Mutational analysis of a nanobody designed against glutaredoxin

The target was glutaredoxin from Desulforhopalus singaporensis.

Target sequence: MAGSYPQIKLYAVSTCSHCRALMEFLQQNRLPFEFVYVDELLGEERRDTIKKVKQVNKRCSFPTTVIGEAVVVGFKEDELKEVLGI

Starting nanobody, numbered sequentially rather than by an antibody scheme: DVQLVESGGGLVNPGGSLRLSCAASGRTFSEYVFGWFRQAPGKEREFVVAIFRDGFTYDAVSLEGRFTISRDNAKNTVYLQINSLRPEDTAVYYCASRRRRSIILGGRPEYFDYWGQGTLVTVSS

Here is the predicted structure of the unmutated complex.
């Protein structure tokens, strides 16, 4: 059975504590998500990923979380809960 | 350029616990992401859990947190702790690794470069 929550895509940096906290928040709430450590990408893949982040967050800051059509910039727990319906 | 050997599988009772080991040989153990996968008879290989270089762990939601990965960099060993064992956990369990840092999309097997031979876990009925 497919889950009832939207697809979650997280753009993160591996040395970012707020990114780590957000990922732990999602795990604690048993929410499946996909993520990428942008700082660990190379070459064209890194450039393309940065372009994708800028399309939804022009400051290109991290974490940036895409939840369906919504975007949450930063680790904003209350905003995340509202968007995710939890 | 890493070899992975799993051990610790066997026959266990439902509700029990089991700890699997994955010995890694080769250079730069600390630079690898490690994961555990499993394959039940007639099923596709299924992601269980992964541990990243920075210590972050990511597990399959369907497994309800019953599977915990850890790593011991001094012993070049990765562990899988399996709790509250159920008959549907019967499978061959594989240790996998990836040297390069890259995109991790849901723990898909195509993102892992090196694989062990597997160790069988059988949960009695």
């Amino acid at each position: 059975m497919a889950g009832s929550y939207p697809q979650i895509k997280l753009y993160a940096v591996s040395t970012c504590s707020h990114c780590r906290a957000l990922m732990e928040f999602l795990q604690q709430n048993r929410l499946p998500f996909e993520f990428v450590y942008v700082d660990e990408l190379l070459g064209e893949e890194r450039r393309d990923t940065i372009k994708k982040v800028k399309q939804v967050n022009k400051r290109c800051s991290f974490p940036t979380t895409v939840i369906g059509e919504a975007v949450v910039v930063g680790f904003k727990e209350d905003e995340l809960k509202e968007v995710l319906g939890i | 350029d890493v070899q992975l050997v799993e051990s610790g599988g066997g026959l266990v009772n439902p509700g029990g616990s089991l700890r699997l080991s994955c010995a890694a040989s080769g250079r730069t153990f600390s630079e690898y992401v490690f994961g555990w996968f499993r394959q039940a008879p007639g099923k596709e290989r299924e992601f269980v859990v992964a541990i990243f270089r920075d210590g972050f762990t990511y597990d399959a939601v369907s497994l309800e947190g019953r599977f915990t990965i850890s790593r011991d960099n001094a012993k070049n060993t990765v562990y899988l702790q399996i709790n509250s064992l159920r008959p549907e956990d019967t499978a061959v369990y594989y240790c996998a690794s990836r040297r390069r840092r890259s995109i991790i999309l849901g723990g898909r097997p195509e993102y892992f470069d090196y694989w062990g031979q597997g160790t069988l876990v059988t949960v009695s009925s």

All structures and effects reported here were computed, each outcome resting on a structure prediction rather than an assay.

Step 1. The starting nanobody served as the first template. With F56D/D59E, both in CDR2, the modelled interface deteriorated sharply. Phe56 had lain against the target's Arg20, Met23, Gln27 and Phe35, while Asp59 had hydrogen-bonded to Gln27 and paired with Arg30. The variant could not be placed reliably. A small, charged aspartate probably suited this partly hydrophobic patch poorly, although the mutations were not separated.

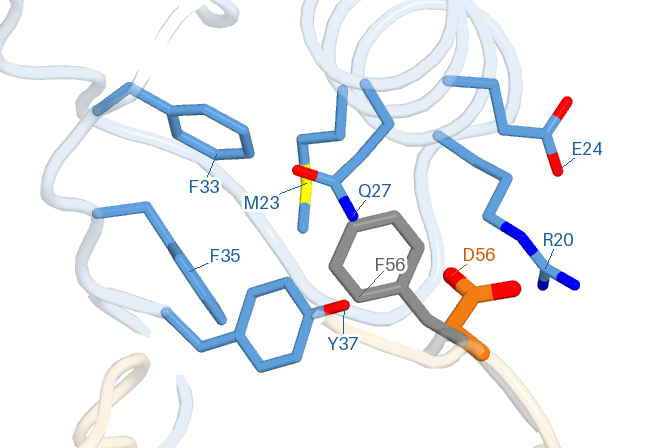
F56D overlaid on the template's pose near target Arg20, Met23, Gln27 and Phe35, with the old side chain gray, the new one orange and target residues blue. In every panel, a dashed line is a polar contact in that particular model; a bond that most other predictions lack is treated as absent in the text.

Step 2. The CDR2 pair F52H/Y58Q left the modelled interface essentially unchanged and was not kept. His52 exchanged the phenylalanine's contact with target Phe35 for packing on Tyr37 and a hydrogen bond to Glu40. Gln58, like the tyrosine, rested on target Phe33 and hydrogen-bonded to its backbone, suggesting that a long polar side chain could replace the ring.

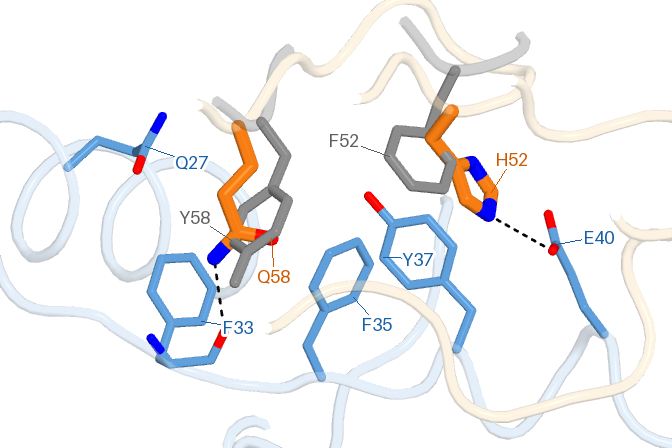
Y58Q and F52H with target Phe33, Phe35, Tyr37 and Glu40.

Step 3. D54S/I103F, in CDR2 and CDR3 respectively, caused a large deterioration of the modelled interface. Asp54 had formed hydrogen bonds with the target's Tyr37 and, through backbone, Arg20, while Ile103 had leaned on Val36. No dependable pose emerged, so either the lost carboxylate or the bulky new ring may have been responsible.

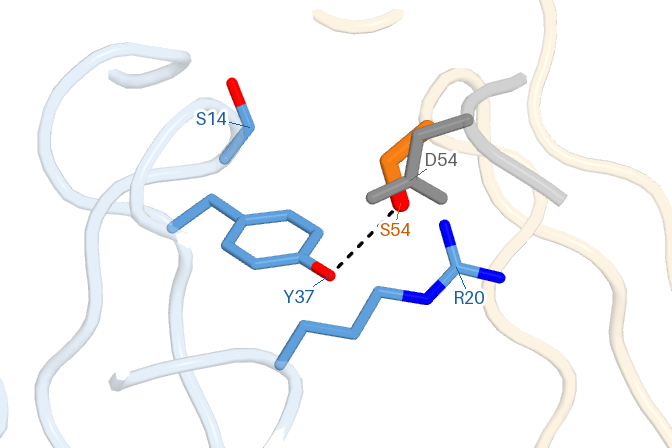
D54S beside target Ser14, Arg20 and Tyr37.

Step 4. Under G55M/R101I the modelled interface deteriorated. Gly55 in CDR2 had only grazed target Arg20, as Arg101 in CDR3 had Glu40, and the variant's placement was uncertain. Such faint contacts explained little, although glycine may have allowed a loop conformation that methionine disfavored.

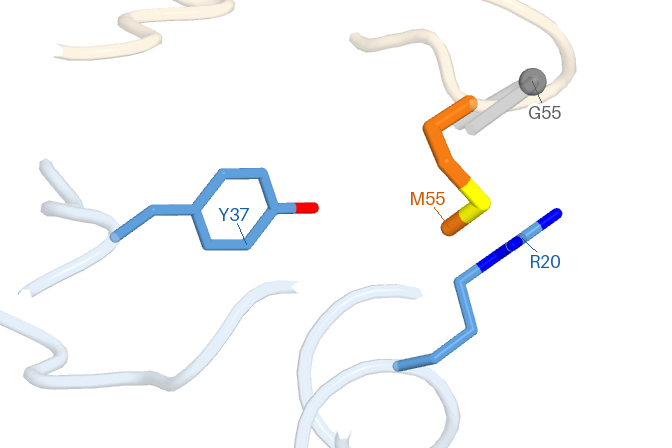
G55M overlaid on the template's pose near target Arg20 and Tyr37.

Step 5. The modelled interface deteriorated with D54L alone, and no reliable pose was obtained. Leucine resembles aspartate in shape but can neither hydrogen-bond to target Tyr37 nor complement the charge of Arg20. This CDR2 position therefore appeared to need a polar, possibly acidic, group.

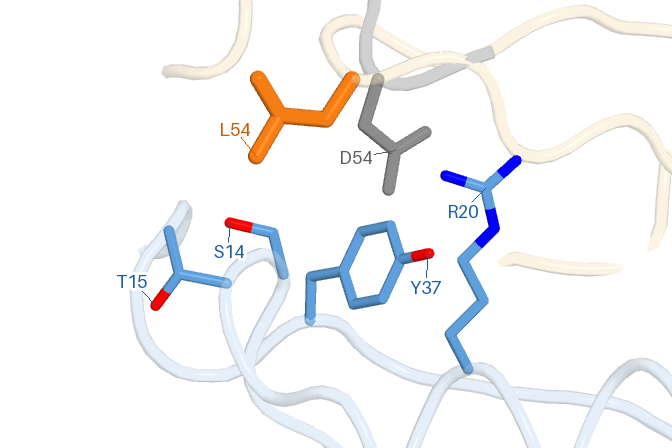
D54L near target Arg20 and Tyr37.

Step 6. S102A/I104W, in CDR3, improved the modelled interface and became the template. Whereas Ser102 had merely brushed the target's Glu40 and Leu41, Ala102 packed against both and formed a backbone-to-backbone hydrogen bond with Tyr37. Trp104 kept the isoleucine's contact with Phe35 and added a similar bond to it. The loop thus seemed to pair with the edge of the target's strand, though neither mutation could be credited alone. Elsewhere, the binder's Arg100 gained a salt bridge to Glu40, and Phe56 traded Phe35 for Glu24.

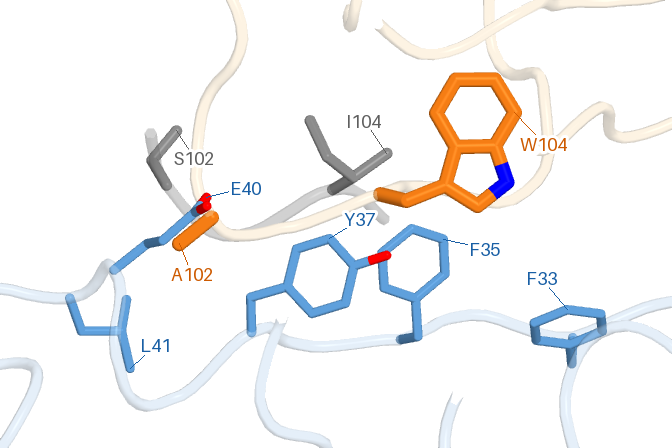
S102A and I104W along target Phe35, Tyr37, Glu40 and Leu41.

Step 7. F52T/R101Y made no appreciable difference to the modelled interface, and the template stood. Thr52 still touched target Phe35, and Tyr101 reached Leu42 where the arginine had skimmed Glu40. The binder's Tyr58 lost its packing and hydrogen bond at Phe33, but it and Phe56 settled on Phe35, which may have compensated.

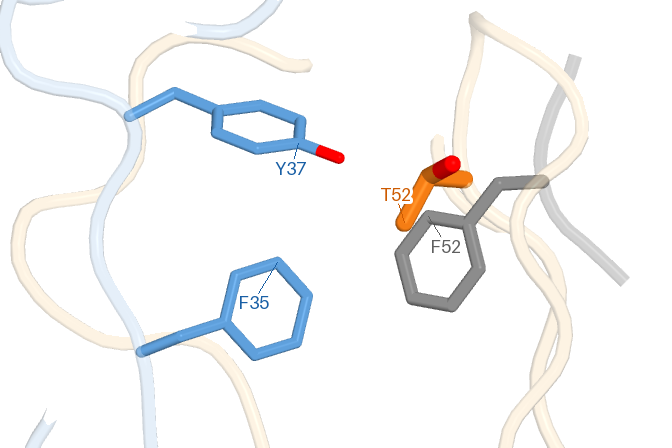
F52T beside target Phe35 and Tyr37.

Step 8. With Y58H, the modelled interface deteriorated. The CDR2 tyrosine had packed on target Gln27 and Phe33 and hydrogen-bonded to the Phe33 backbone. Histidine stayed against Phe33 but bonded to Gln27 instead, perhaps lacking the reach of tyrosine or glutamine. The binder's Phe56 also lost contact with Gln27, and the bridge from Arg100 to Glu40 disappeared.

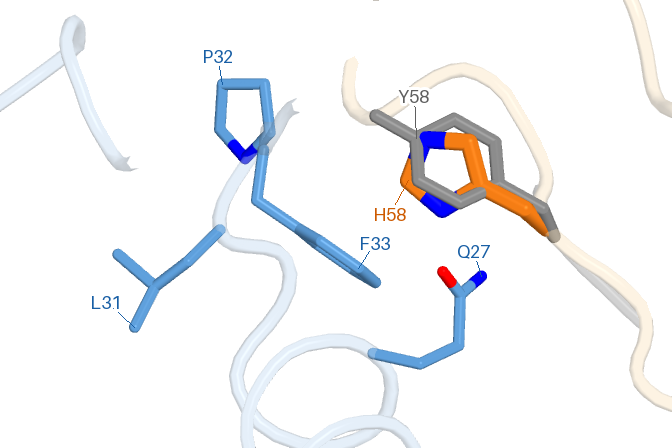
Y58H with target Gln27, Pro32 and Phe33.

Step 9. A deterioration of the modelled interface followed W104Y in CDR3. Tyrosine preserved both the packing and the backbone bond with target Phe35, so the local contacts did not account for the result. The larger indole may have covered the strand better, and the binder's Arg100 again lost its bridge to Glu40.

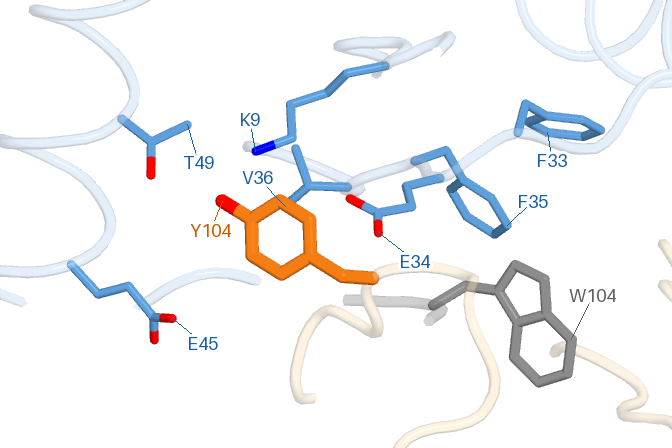
W104Y against target Glu34, Phe35 and Val36.

Step 10. The modelled interface held steady with D54E, which was not adopted. In the current template Asp54 formed a salt bridge with target Arg20. The longer glutamate instead packed on and hydrogen-bonded to Tyr37, while approaching the like-charged Glu40. These gains and losses plausibly cancelled.

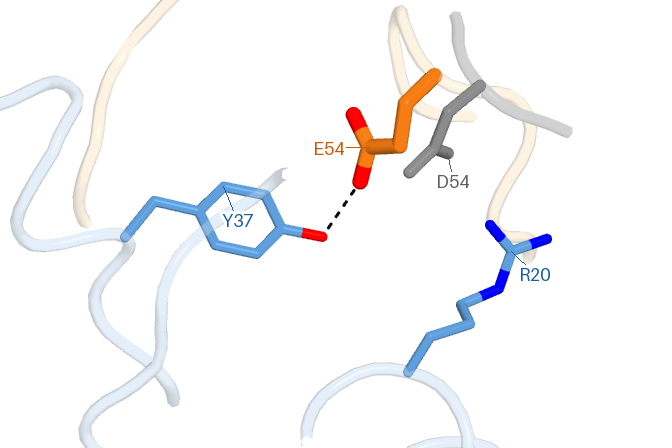
D54E with target Arg20 and Tyr37.

Step 11. Y58L/R100G made the modelled interface deteriorate. Leu58 in CDR2 still touched target Phe33 but offered no hydrogen bond to its backbone and no longer reached Gln27. Gly100 in CDR3 gave up the arginine's packing and salt bridge with Glu40. Either loss could have contributed, the first being consistent with step 8.

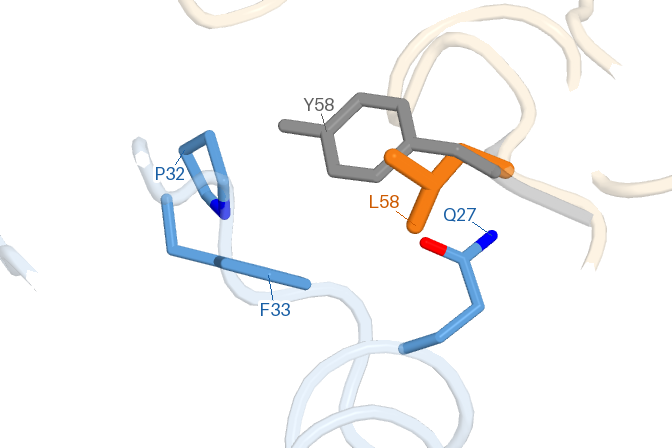
Y58L near target Gln27, Pro32 and Phe33.

Step 12. The modelled interface deteriorated markedly with G55D/F56I in CDR2. Phe56 had spanned Arg20, Met23, Glu24 and Gln27 on the target's helix together with Phe33, while Gly55 lay at the fringe of Arg20. The variant had no trustworthy pose. A branched isoleucine may have been unable to replace the flat ring, or the loop may have needed its glycine.

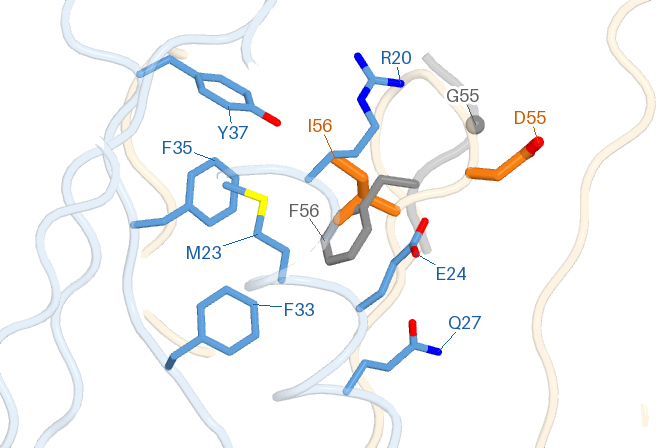
F56I and G55D near target Arg20, Met23, Glu24, Gln27 and Phe33.

Step 13. L105P in CDR3 had little effect on the modelled interface and was set aside. Proline, like leucine, made only glancing contact with target Glu34, suggesting that neither nonpolar side chain contributed much beside this acidic residue.

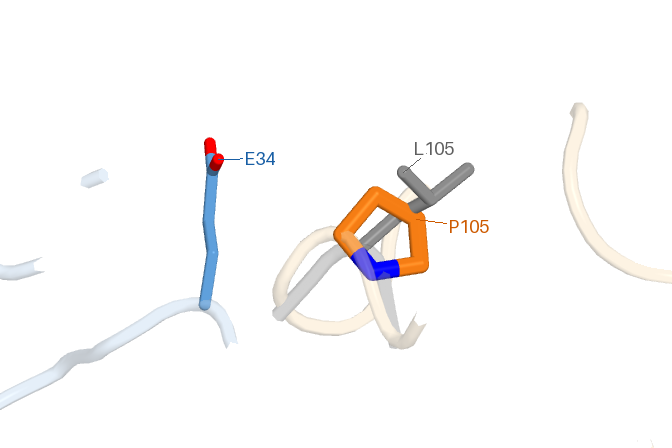
L105P beside target Glu34.

Step 14. After R100S/I103V, both in CDR3, the modelled interface was much the same, so the template was retained. Ser100 lost the salt bridge to target Glu40, and Val103 kept Val36 but relinquished Leu41. The bridge therefore appeared dispensable, which made its loss a weaker explanation for steps 8, 9 and 11.

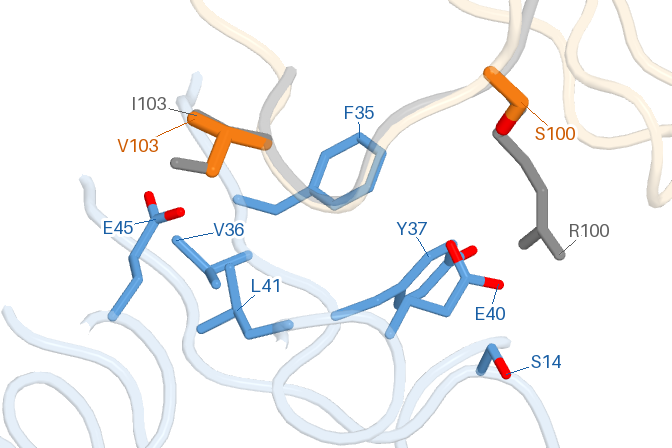
I103V and R100S with target Val36, Glu40 and Leu41.

Step 15. G55K/F56M led the modelled interface to deteriorate. Lys55 remained as peripheral to target Arg20 as the glycine had been. Met56 touched Met23 and Phe35 but abandoned Arg20, Glu24, Gln27 and Phe33, and a new backbone hydrogen bond from the binder's Thr57 to Gln27 evidently did not compensate. Flexible methionine seemed to cover less of this patch, although the lysine's share was unknown.

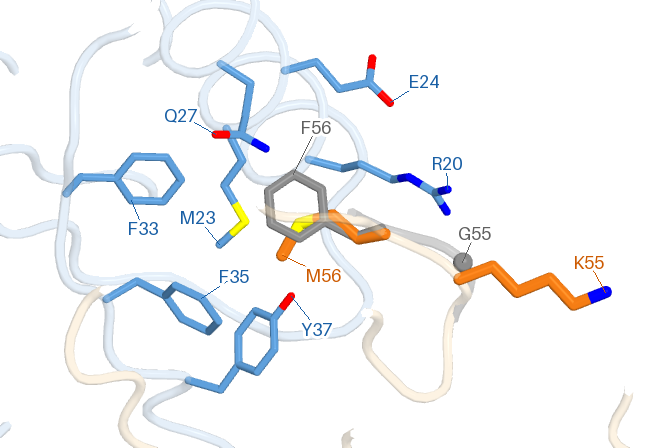
F56M and G55K with target Arg20, Met23, Gln27 and Phe35.

Step 16. With L105H in CDR3, the modelled interface improved greatly, and the variant became the template. Histidine, like leucine, scarcely touched target Glu34, so direct contact did not explain the gain. Elsewhere, the binder's Asp54 packed on Tyr37, Phe56 returned from Glu24 to Phe35, and Arg100 switched its salt bridge from Glu40 to Glu45. A polar ring beside the glutamate may have favored a slightly different seating of the nanobody.

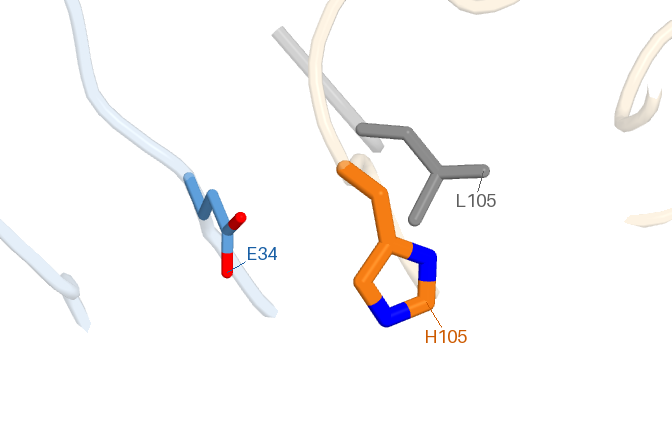
L105H beside target Glu34.

Step 17. I103M/Y111D, in CDR3, improved the modelled interface and was carried forward. Isoleucine had touched target Val36 and Leu41, whereas methionine lay across Lys9, Glu34, Phe35 and Val36, and the binder's His105 now packed on and hydrogen-bonded to Glu34. This came despite the loss of salt bridges from Arg100 and Arg101 and of Ala102's backbone bond to Tyr37. Position 111 made no lasting target contact before or after, so methionine's reach was the likelier cause, but it was not tested alone.

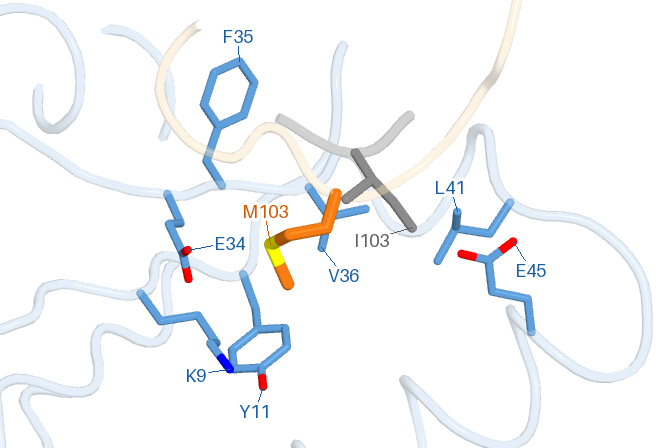
I103M across target Lys9, Glu34, Phe35 and Val36.

Step 18. F56Y/A102V produced a steep deterioration of the modelled interface, leaving no credible pose. Phe56 in CDR2 had nestled among the target's Arg20, Met23, Gln27, Phe33 and Phe35, while Ala102 in CDR3 lightly touched Phe35, Val36, Leu41 and Glu45. Either an added hydroxyl at the first site or a branched side chain at the second may have caused crowding.

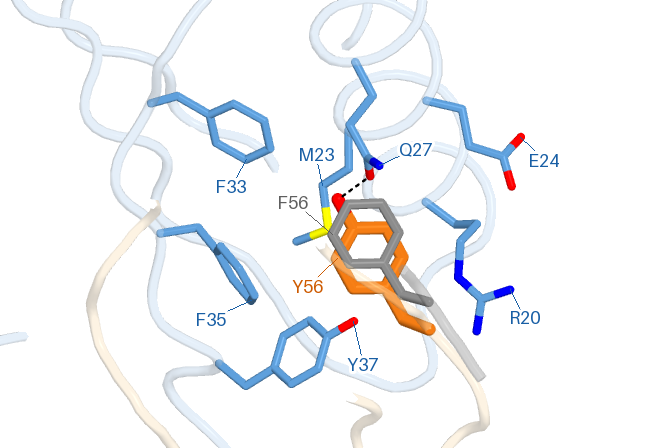
F56Y among target Arg20, Met23, Gln27, Phe33 and Phe35.

Step 19. The modelled interface deteriorated severely with Y58H/G106V. As in step 8, His58 bonded to target Gln27 instead of the Phe33 backbone. Val106 in CDR3 brushed Phe35 rather than Phe33, and the binder's Met103 lost Phe35 and Val36, suggesting that the valine disturbed the loop. New polar contacts from the binder's Thr57 to Gln27, and from Asp59 and Ala60 to Arg30, did not offset these losses.

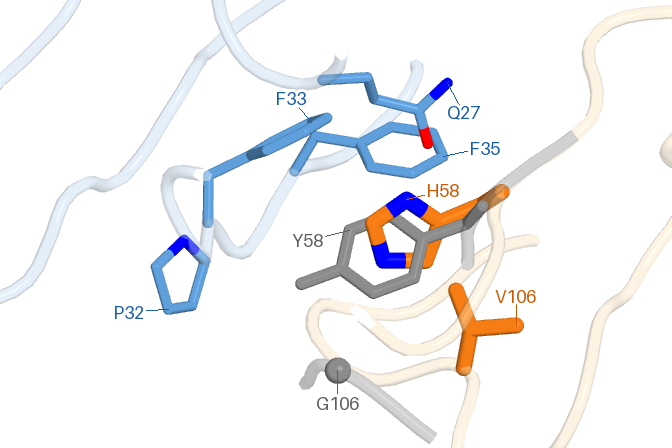
Y58H and G106V with target Gln27, Phe33 and Phe35.

The best design was the template from step 17, carrying S102A/I103M/I104W/L105H/Y111D. Its modelled interface was confidently predicted and greatly improved over the start.

Final sequence: DVQLVESGGGLVNPGGSLRLSCAASGRTFSEYVFGWFRQAPGKEREFVVAIFRDGFTYDAVSLEGRFTISRDNAKNTVYLQINSLRPEDTAVYYCASRRRRAMWHGGRPEDFDYWGQGTLVTVSS

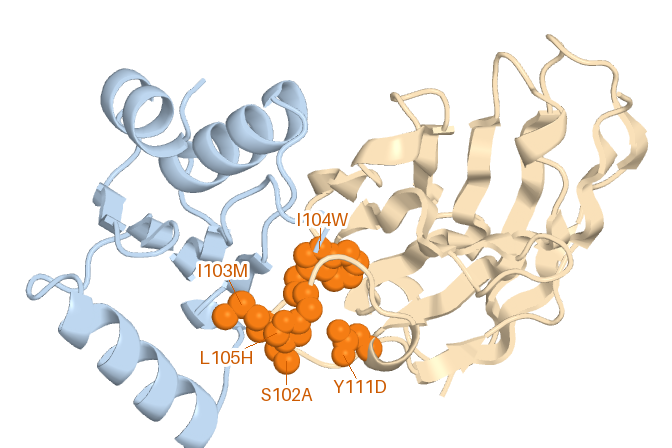
The final complex, with the target pale blue, the binder pale orange and side chains differing from the start as orange spheres.

Overall, the predictions favored a binder that covered the target's Glu34 to Tyr37 strand with CDR3 and the adjoining helix with CDR2. In CDR3 they favored tryptophan at 104, backbone-paired with Phe35, and histidine at 105 beside Glu34. The improved designs also carried a small alanine at 102 and a long, flexible methionine at 103, though neither was isolated. In CDR2 they favored an acidic residue at 54 near Arg20 and Tyr37, phenylalanine at 56 between helix and strand, and a side chain at 58 able to hydrogen-bond to the Phe33 backbone, such as tyrosine or glutamine. Positions 52, 100 and 101 tolerated some substitutions, and their salt bridges, where present, appeared secondary.

The predictions disfavored leucine at 54, histidine at 58 and tyrosine at 104. Every variant replacing Gly55 or Phe56 also fared worse, as did those with valine at 102 or 106, phenylalanine at 103 or leucine at 58, although each of these changes came with a second mutation.